# A nanobody at the surface of a NinX family protein

The starting design is a 113-residue nanobody set against a Pseudomonas phage protein of the NinX family, possibly a single domain of it. The structures and all changes in binding described here come from computational prediction, not measurement.

Target sequence: MSELVNVETSSLEGRALDWAVAIVEGWTPDRPQDGQLKKNGIIVLAGHHKPDGTKRYSFSPSTSWICGGPLIDKYHFDFTFERLGLVYAYPCDEAGKQVIYIYNDDYRARYGDTHLIAMCRSLVHWKLGEVVTIPAALLEQTP

Starting nanobody: EVQLVESGGGVVQPGGSLRLSCVASRITVVFRPMAWYRQTPGNQRDWLATIFTGGRTEYADSVKGRFTVSRDNAKNTVYLQMNSLRPEDTALYYCRDNLFDYWGQGTLVTVSS

Backbone model:
Amino acid sequence: MSELVNVETSSLEGRALDWAVAIVEGWTPDRPQDGQLKKNGIIVLAGHHKPDGTKRYSFSPSTSWICGGPLIDKYHFDFTFERLGLVYAYPCDEAGKQVIYIYNDDYRARYGDTHLIAMCRSLVHWKLGEVVTIPAALLEQTP
Amino acid sequence: EVQLVESGGGVVQPGGSLRLSCVASRITVVFRPMAWYRQTPGNQRDWLATIFTGGRTEYADSVKGRFTVSRDNAKNTVYLQMNSLRPEDTALYYCRDNLFDYWGQGTLVTVSS
């Protein structure tokens, strides 16, 4: 097992944020130091980190609408666009009632620069908590 | 297939201690919140304790100070240390994966003289 670190959910971005969303979505660690997970025989990489695409499947919900958009529908996300670079996101139940109270003055774990980042942080906060454990290697960006 | 297997239950006198274990397979306990519940006959399952990712813990008022939840990441195991046991702690104890709502089959704790 690679070295693990605890990170505030409100600070997650990139591969680390995508990894945490993958855990929420039922992916199982496979090579956690590389951001690799598996589910039903399919292998994915959190973020877009493999240069060779022959068996490359990416899971990047914080930057890709193809990955993140279905989560918006699945969890019935509402958004508040405050301004460029500041979006709040909160999930709702099927009746439209917000699962997480949006009137709390501490929105750090539920906001982000973009709709996808805000949604991913909100989902991770809801399902895993305000602090998450991730492989330390995922705090680095790769080309 | 995800499995949670509880063990460590048994018969103990009031004031005694027990340590319950929950060994997980096909999920990794360090990456998700894990919880302990208990159930007496005719009642719903009562929440006791949660260990979150990152190590923070929360407890029901009825067990706070007496029970401690912890985990061993290398063994993929969650523990419930139960001290100062009382007859009302007699129940079937369950481990739960809070992320996907998987449950173990339970381990029985009986506190009696």
């Amino acid at each position: 097992m690679s070295e693990l670190v605890n990170v505030e959910t409100s600070s997650l971005e990139g591969r680390a944020l995508d990894w945490a969303v993958a855990i929420v979505e039922g992916w199982t660690p496979d090579r956690p130091q590389d951001g690799q997970l598996k589910k039903n025989g399919i292998i994915v990489l959190a973020g877009h980190h493999k240069p060779d695409g022959t068996k490359r499947y990416s899971f990047s919900p914080s930057t890709s609408w193809i990955c993140g958009g279905p989560l918006i529908d699945k969890y019935h996300f509402d958004f508040t666009f405050e301004r460029l670079g500041l979006v709040y996101a909160y999930p709702c139940d099927e009746a439209g009632k917000q699962v997480i109270y949006i009137y709390n003055d501490d929105y750090r774990a539920r906001y982000g620069d973009t709709h996808l980042i805000a949604m991913c942080r909100s989902l991770v906060h809801w399902k895993l908590g305000e602090v998450v454990t991730i492989p330390a290697a995922l705090l680095e960006q790769t080309p | 297939e995800v499995q949670l297997v509880e063990s460590g239950g048994g018969v103990v006198q009031p004031g005694g201690s027990l340590r319950l274990s929950c060994v997980a397979s096909r999920i990794t306990v360090v990456f998700r919140p894990m919880a302990w519940y208990r159930q007496t006959p005719g009642n719903q399952r009562d929440w006791l304790a949660t260990i979150f990712t990152g190590g923070r813990t929360e407890y029901a008022d009825s067990v706070k100070g007496r029970f401690t939840v912890s985990r061993d990441n290398a063994k993929n195991t969650v523990y419930l240390q139960m001290n100062s046991l009382r007859p009302e702690d007699t129940a079937l104890y369950y481990c739960r994966d809070n992320l996907f709502d998987y449950w173990g089959q339970g381990t029985l704790v009986t506190v009696s003289s």

Residues are numbered sequentially along each chain, without an antibody numbering scheme.

The nanobody sits across a largely nonpolar patch of helix and strand. In CDR1, Phe31 lies against the target's Leu4, Trp19, Ile23, Pro29 and Thr133, flanked by Val30 on Leu4 and Thr133 and by Pro33 on Leu128. CDR2 supplies polar contacts: Thr53 hydrogen-bonds to the target backbone at Leu128 and Val131, the Gly54 backbone bonds to Asn6, and Arg56 forms a salt bridge with Glu130. In CDR3, Leu99 covers the target's Ile23, Val24, Lys127 and Leu128, while Phe100 rests on Val24 and Gly26.

Each trial swaps nanobody residues in the current lead, the best design so far, and is judged against it.

## CDR1 and CDR2 across the strands and helices

Trial 1 changes glutamate 58 to methionine, at a CDR2 position with no stable hold on the target. Predicted binding is weaker, and the variant has no reliable placement. The contacts do not explain why, and the starting design remains the lead.

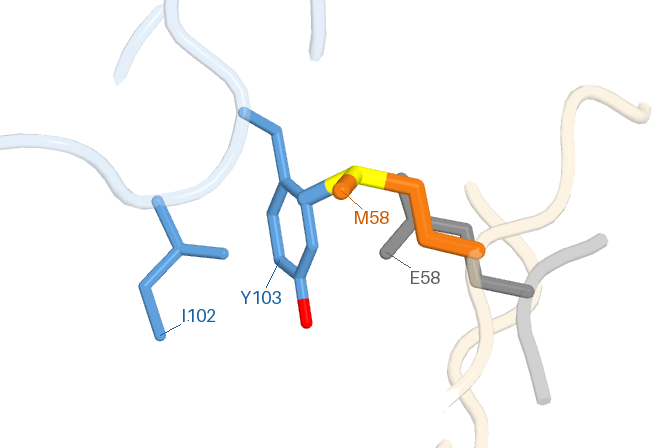
Glutamate 58 to methionine near the target's Ile102 and Tyr103, with the old side chain gray, the new one orange and target residues blue. Here and below, any dashes link polar atoms that lie close in one sampled model; only those that persist from model to model count as bonds in the text.

Trial 2 combines threonine 28 to phenylalanine and arginine 32 to tyrosine in CDR1 with threonine 53 to leucine in CDR2. The nanobody's Thr28 only grazes the target's Pro29, Arg32 brushes Ile23 and Leu128, and Thr53 makes its backbone hydrogen bonds. The set is predicted to improve binding and becomes the current lead. Phe28 now lies against the target's Met1 and Pro29, Tyr32 against Ile23, and Leu53 against Leu128 and Val132, while the Val30 backbone gains a hydrogen bond to Thr133. Added nonpolar contact plausibly outweighs the bonds lost with Thr53, though this trial cannot apportion the credit.

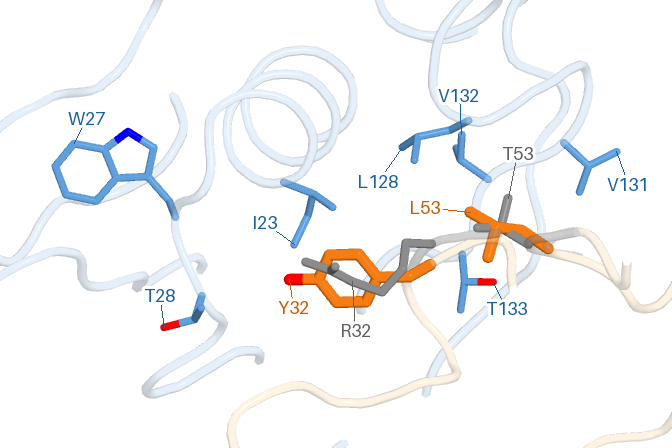
Threonine 53 to leucine and arginine 32 to tyrosine, with target residues including Ile23, Leu128, Val131 and Val132.

Trial 3 changes valine 30 to leucine. The valine side chain meets the target's Leu4, and its backbone bonds to Thr133. Predicted affinity is much lower, and no dependable pose emerges. Leucine is just as nonpolar but longer and branched farther out, so the space beside these strands may be particular about shape.

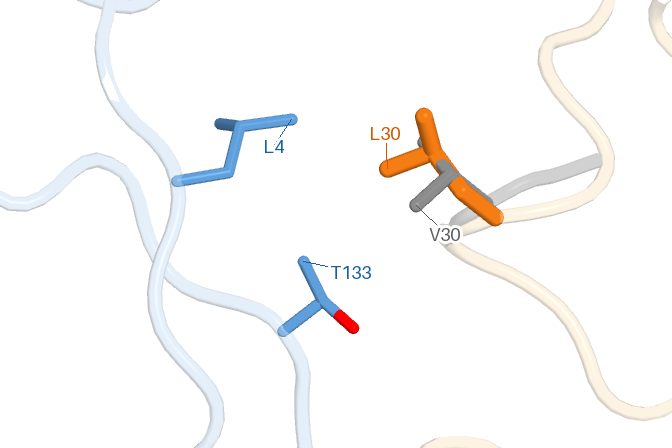
Valine 30 to leucine beside the target's Leu4 and Thr133.

In trial 4 the swap is arginine 56 to serine. In the current lead, this CDR2 arginine no longer holds its salt bridge or any other persistent target contact. Predicted binding is far weaker. Serine makes no lasting contact either, so the interface offers no direct explanation.

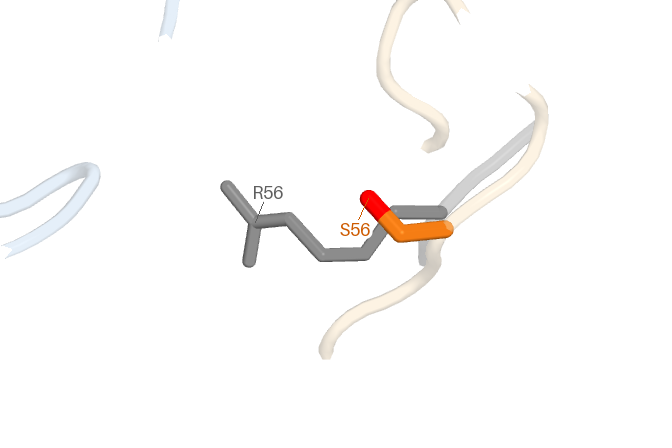
Arginine 56 to serine, with no target residue close enough to draw.

Trial 5 alters CDR1 with phenylalanine 28 to leucine, tyrosine 32 to isoleucine and proline 33 to glutamine. The old residues lie against the target's Met1 and Pro29, Ile23, and Leu128, respectively. Together the swaps are predicted to impair binding severely, and the nanobody's position becomes uncertain. Losing aromatic surface and proline's backbone restraint could both matter, but no single swap can be blamed.

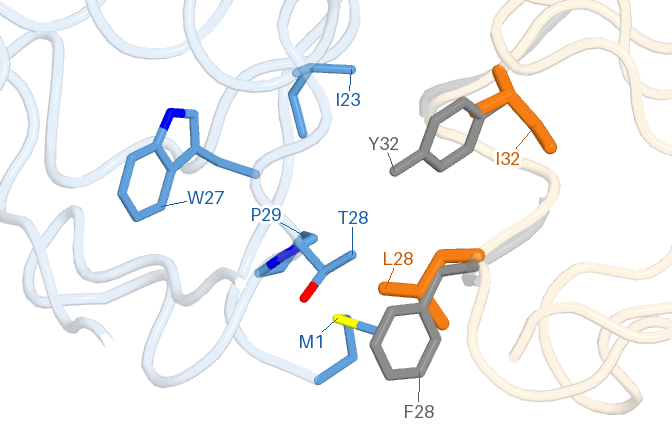
Phenylalanine 28 to leucine and tyrosine 32 to isoleucine, laid onto the earlier design's pose near the target's Met1, Ile23 and Pro29.

## CDR2 near the target's Leu128 to Thr133

Trial 6 changes phenylalanine 52 to glutamate, replacing a ring that only skims the target's Leu128. Predicted affinity decreases sharply. The nanobody shifts, leaving Glu52 in faint contact with the target's Tyr103. A charge may be poorly tolerated beside this nonpolar surface, or the ring may help support the loop.

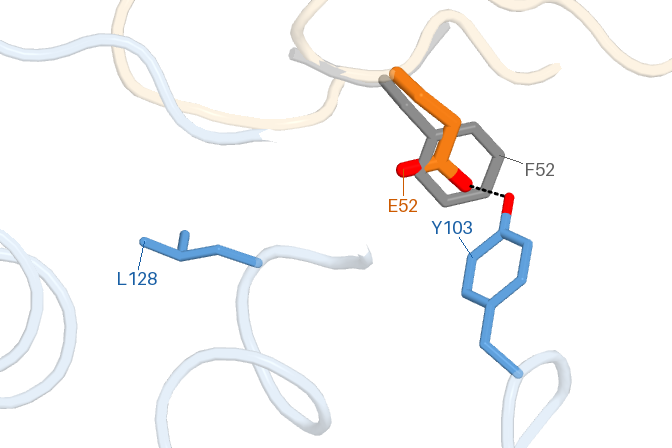
Phenylalanine 52 to glutamate, with the target's Tyr103 and Leu128.

Trial 7 takes glycine 54 to threonine. The glycine makes glancing contact with the target's Asn6, Val131 and Thr133. Predicted binding is much weaker, with no trustworthy pose. A branched side chain may crowd these strands or disfavor a backbone turn that glycine adopts easily.

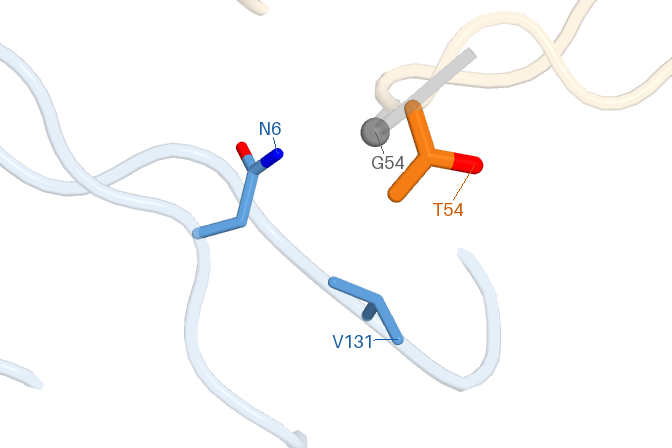
Glycine 54 to threonine beside the target's Asn6 and Val131.

Trial 8 changes leucine 53 to valine, where leucine spans the target's Leu128 and Val132. The swap is predicted to impair binding. Valine keeps Val132 and picks up Thr133, and the nanobody's Arg56 settles against Glu130, but the contact with Leu128 is gone. The shorter side chain probably fills the space between helix and strand less well.

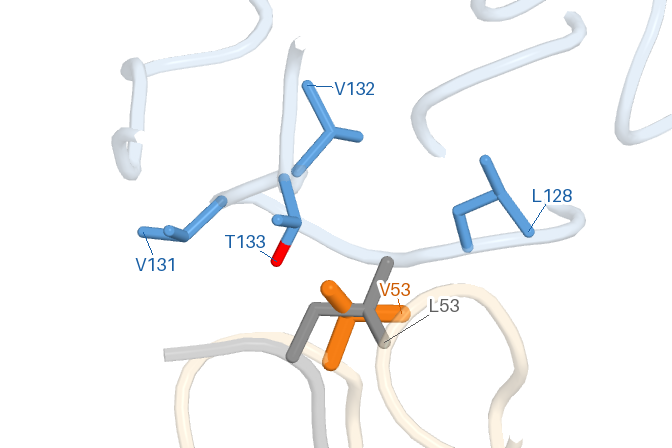
Leucine 53 to valine among the target's Leu128, Val131, Val132 and Thr133.

## The three loops over the shared patch

Trial 9 joins valine 30 to tryptophan, glycine 54 to isoleucine and leucine 99 to tyrosine. Val30 meets the target's Leu4 and Thr133, Gly54 brushes the strands, and Leu99 covers Ile23, Val24, Lys127 and Leu128. Predicted affinity falls steeply, and the complex has no well-defined arrangement. Every swap adds bulk, and smaller enlargements at positions 30 and 54 have already fared badly, so crowding is plausible. The effect of Tyr99 itself is unknown.

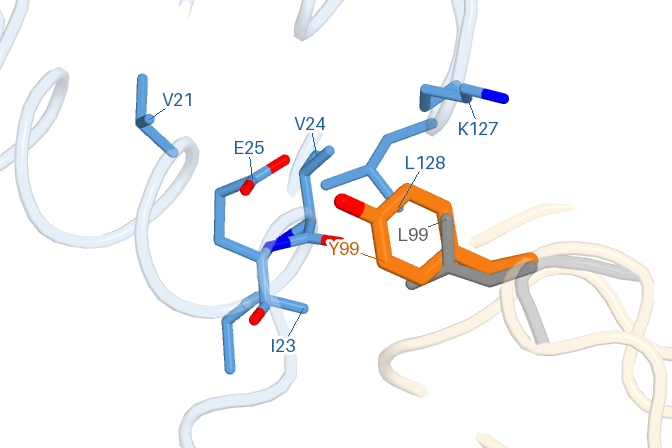
Leucine 99 to tyrosine, laid onto the earlier design's pose near the target's Ile23, Val24, Lys127 and Leu128.

Trial 10 changes leucine 53 to glycine, removing the side chain that lies on the target's Leu128 and Val132. Predicted binding is far weaker, and the nanobody cannot be placed with confidence. The loss exceeds that with valine, suggesting that this position needs enough nonpolar volume to fill its site.

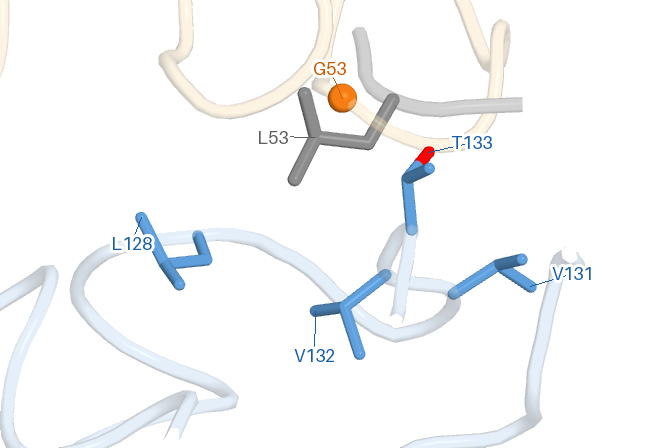
Leucine 53 to glycine, with the target's Leu128, Val131, Val132 and Thr133.

Trial 11 changes phenylalanine 100 to leucine in CDR3, where the ring rests on the target's Val24 and Gly26. Predicted affinity increases, and Leu100 joins the current lead. The leucine only grazes Gly26, so added contact does not account for the gain. A less bulky residue at the helix end may let the rest of the nanobody seat more comfortably.

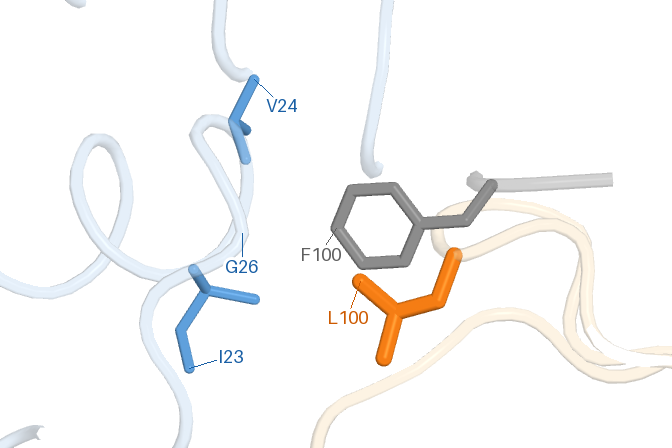
Phenylalanine 100 to leucine near the target's Ile23, Val24 and Gly26.

Trial 12 returns position 28 to its starting residue, phenylalanine 28 to threonine. The ring at this stage lies on the target's Pro29. Predicted affinity is lower. Threonine holds no steady contact, and the nanobody's Val30 loses its packing against Leu4. This isolates a contribution from Phe28, probably because an aromatic face pairs well with a proline ring and steadies the loop.

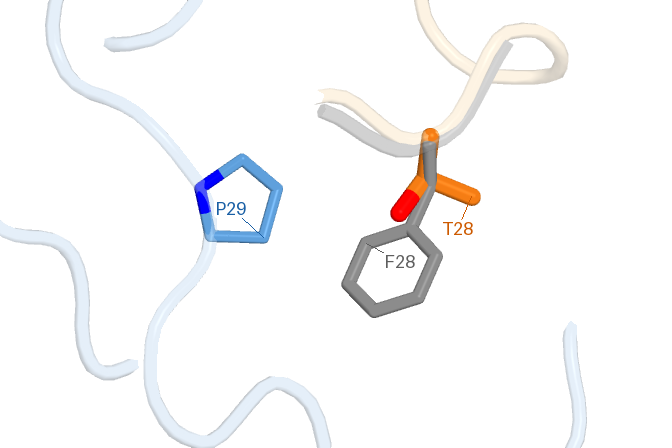
Phenylalanine 28 to threonine beside the target's Pro29.

Trial 13 changes leucine 99 to glycine, removing the CDR3 side chain that covers the target's Ile23, Val24, Lys127 and Leu128. Predicted binding is stronger, and the variant becomes the current lead. Gly99 merely brushes Lys127, but the nanobody's Tyr32 gains a hydrogen bond to the Ile23 backbone and packs against Leu128, which Leu53 relinquishes. The leucine may have occupied space that the tyrosine uses to better effect.

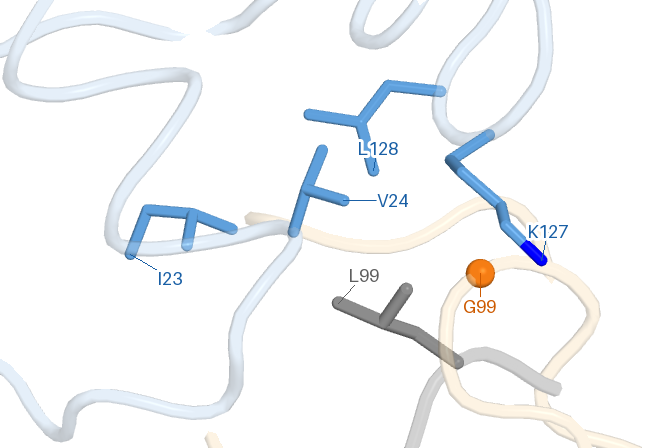
Leucine 99 to glycine, with the target's Ile23, Val24, Lys127 and Leu128.

## The helical face and its borders

Trial 14 combines tyrosine 32 to threonine, asparagine 98 to lysine and leucine 100 to valine. Tyr32 bonds to the target's Ile23 and packs against it and Leu128. In CDR3, Asn98 skims Lys127, and Leu100 skims Ile23, Val24 and Gly26. The combination is predicted to impair binding greatly. Thr32 retains only a light touch on Leu128, while the CDR3 contacts stay much the same. Phe28 regains the target's Met1 and Val30 its bond to Thr133, without making up the loss. The missing tyrosine is a likely cause, though Lys98 may also repel Lys127.

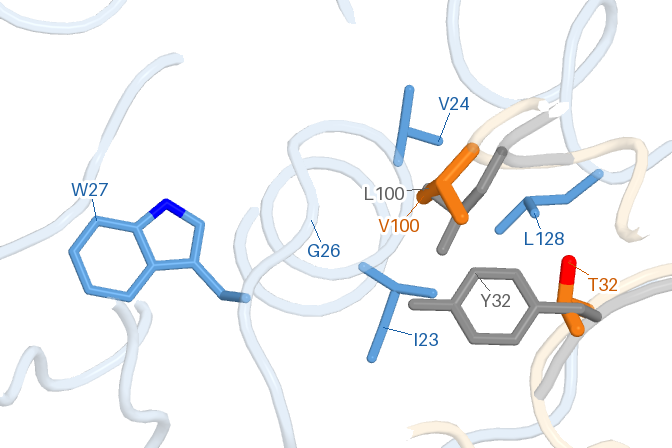
Tyrosine 32 to threonine and leucine 100 to valine, with target residues including Ile23, Val24, Gly26 and Leu128.

Trial 15 changes phenylalanine 52 to leucine, at a position that now has no regular contact with the target. Predicted affinity is about the same, and the current lead keeps Phe52. Leucine also stays clear of the target. Set beside the glutamate result, this suggests that nonpolar character matters more here than the ring.

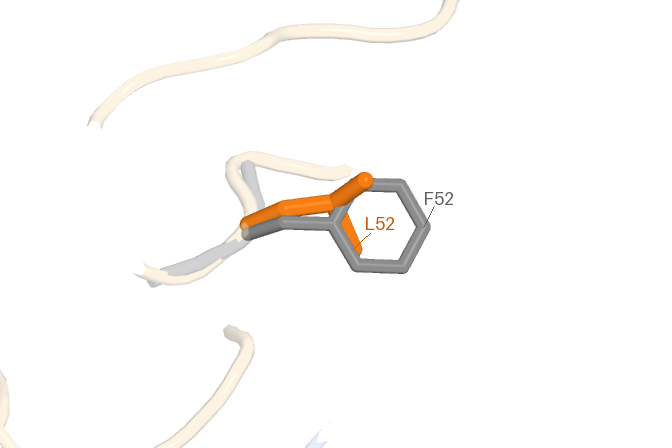
Phenylalanine 52 to leucine, with no target residue near enough to show.

Trial 16 makes the single swap tyrosine 32 to serine, replacing the residue that spans the target's Ile23 and Leu128. Predicted affinity is far lower. Serine has no lasting contact, although Val30 bonds to the target's Thr133 and Leu100 packs against Val24. Serine keeps a hydroxyl, but it apparently takes tyrosine's ring to cover the nonpolar surface and carry that group to the Ile23 backbone.

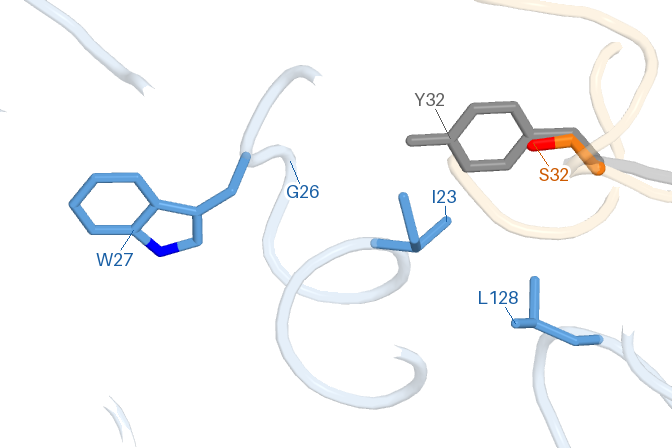
Tyrosine 32 to serine near the target's Ile23, Gly26, Trp27 and Leu128.

Trial 17 changes valine 30 to glycine, where valine sits against the target's Leu4 and Thr133. Predicted binding weakens greatly. Glycine only grazes Thr133, and its neighbors suffer too: Phe28 loses the target's Pro29 and Phe31 loses Trp19. With leucine also disfavored, valine seems to be the size that fits and braces CDR1.

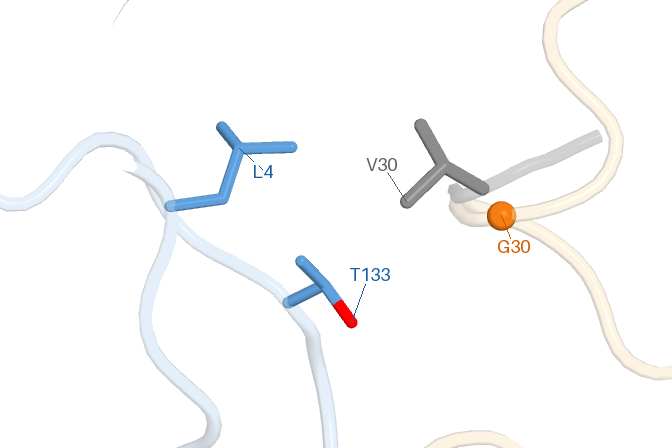
Valine 30 to glycine beside the target's Leu4 and Thr133.

Trial 18 changes asparagine 98 to aspartate, where the amide lightly touches the target's Lys127. Predicted affinity decreases. Asp98 forms no salt bridge or other stable target contact, though Val30 gains its backbone bond to Thr133. The charge may cost solvation without finding a partner, but the contacts leave the cause open.

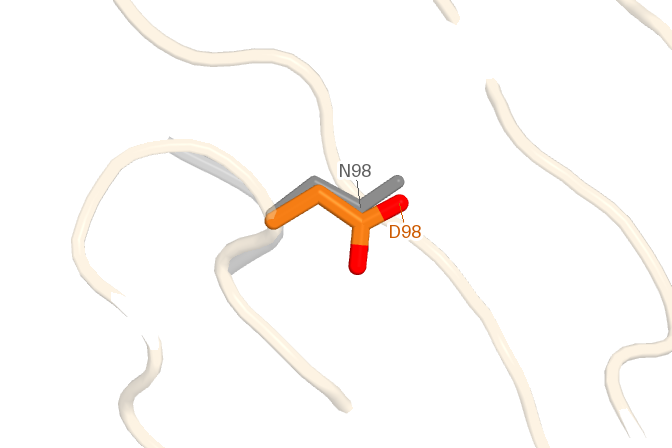
Asparagine 98 to aspartate, with no target residue within drawing range.

## The whole interface

The best design is the lead from trial 13, carrying Phe28, Tyr32, Leu53, Gly99 and Leu100. Its predicted binding is far stronger than that of the starting design, and its interface is modelled with confidence.

Final nanobody: EVQLVESGGGVVQPGGSLRLSCVASRIFVVFYPMAWYRQTPGNQRDWLATIFLGGRTEYADSVKGRFTVSRDNAKNTVYLQMNSLRPEDTALYYCRDNGLDYWGQGTLVTVSS

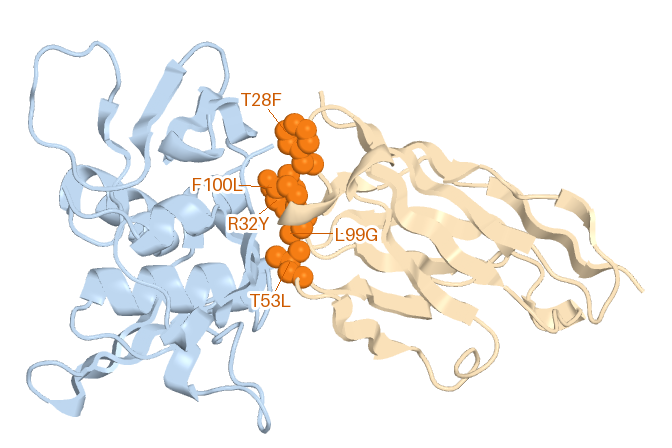
The final complex, with the target pale blue, the nanobody pale orange and the side chains that differ from the start as orange spheres.

The predictions favor a closely fitted, mostly nonpolar interface carried by CDR1. They call for an aromatic ring at position 28 over the target's Pro29, a compact valine at 30 against Leu4 and Thr133, and tyrosine at 32 to cover Ile23 and Leu128 and bond to the Ile23 backbone. The nanobody's Phe31 lies at the center and Pro33 meets Leu128, although neither is tested alone.

In CDR2, the predictions favor leucine at 53 against the target's Val131 and Val132, glycine at 54 and a nonpolar residue at 52. Arg56 and Glu58 are worth keeping despite their lack of steady contact. CDR3 is predicted to do better with less bulk, using glycine at 99 and leucine at 100, and with asparagine at 98. The changes to avoid are enlarging positions 30 or 54, shrinking 28, 30, 32 or 53, and placing a negative charge at 52 or 98.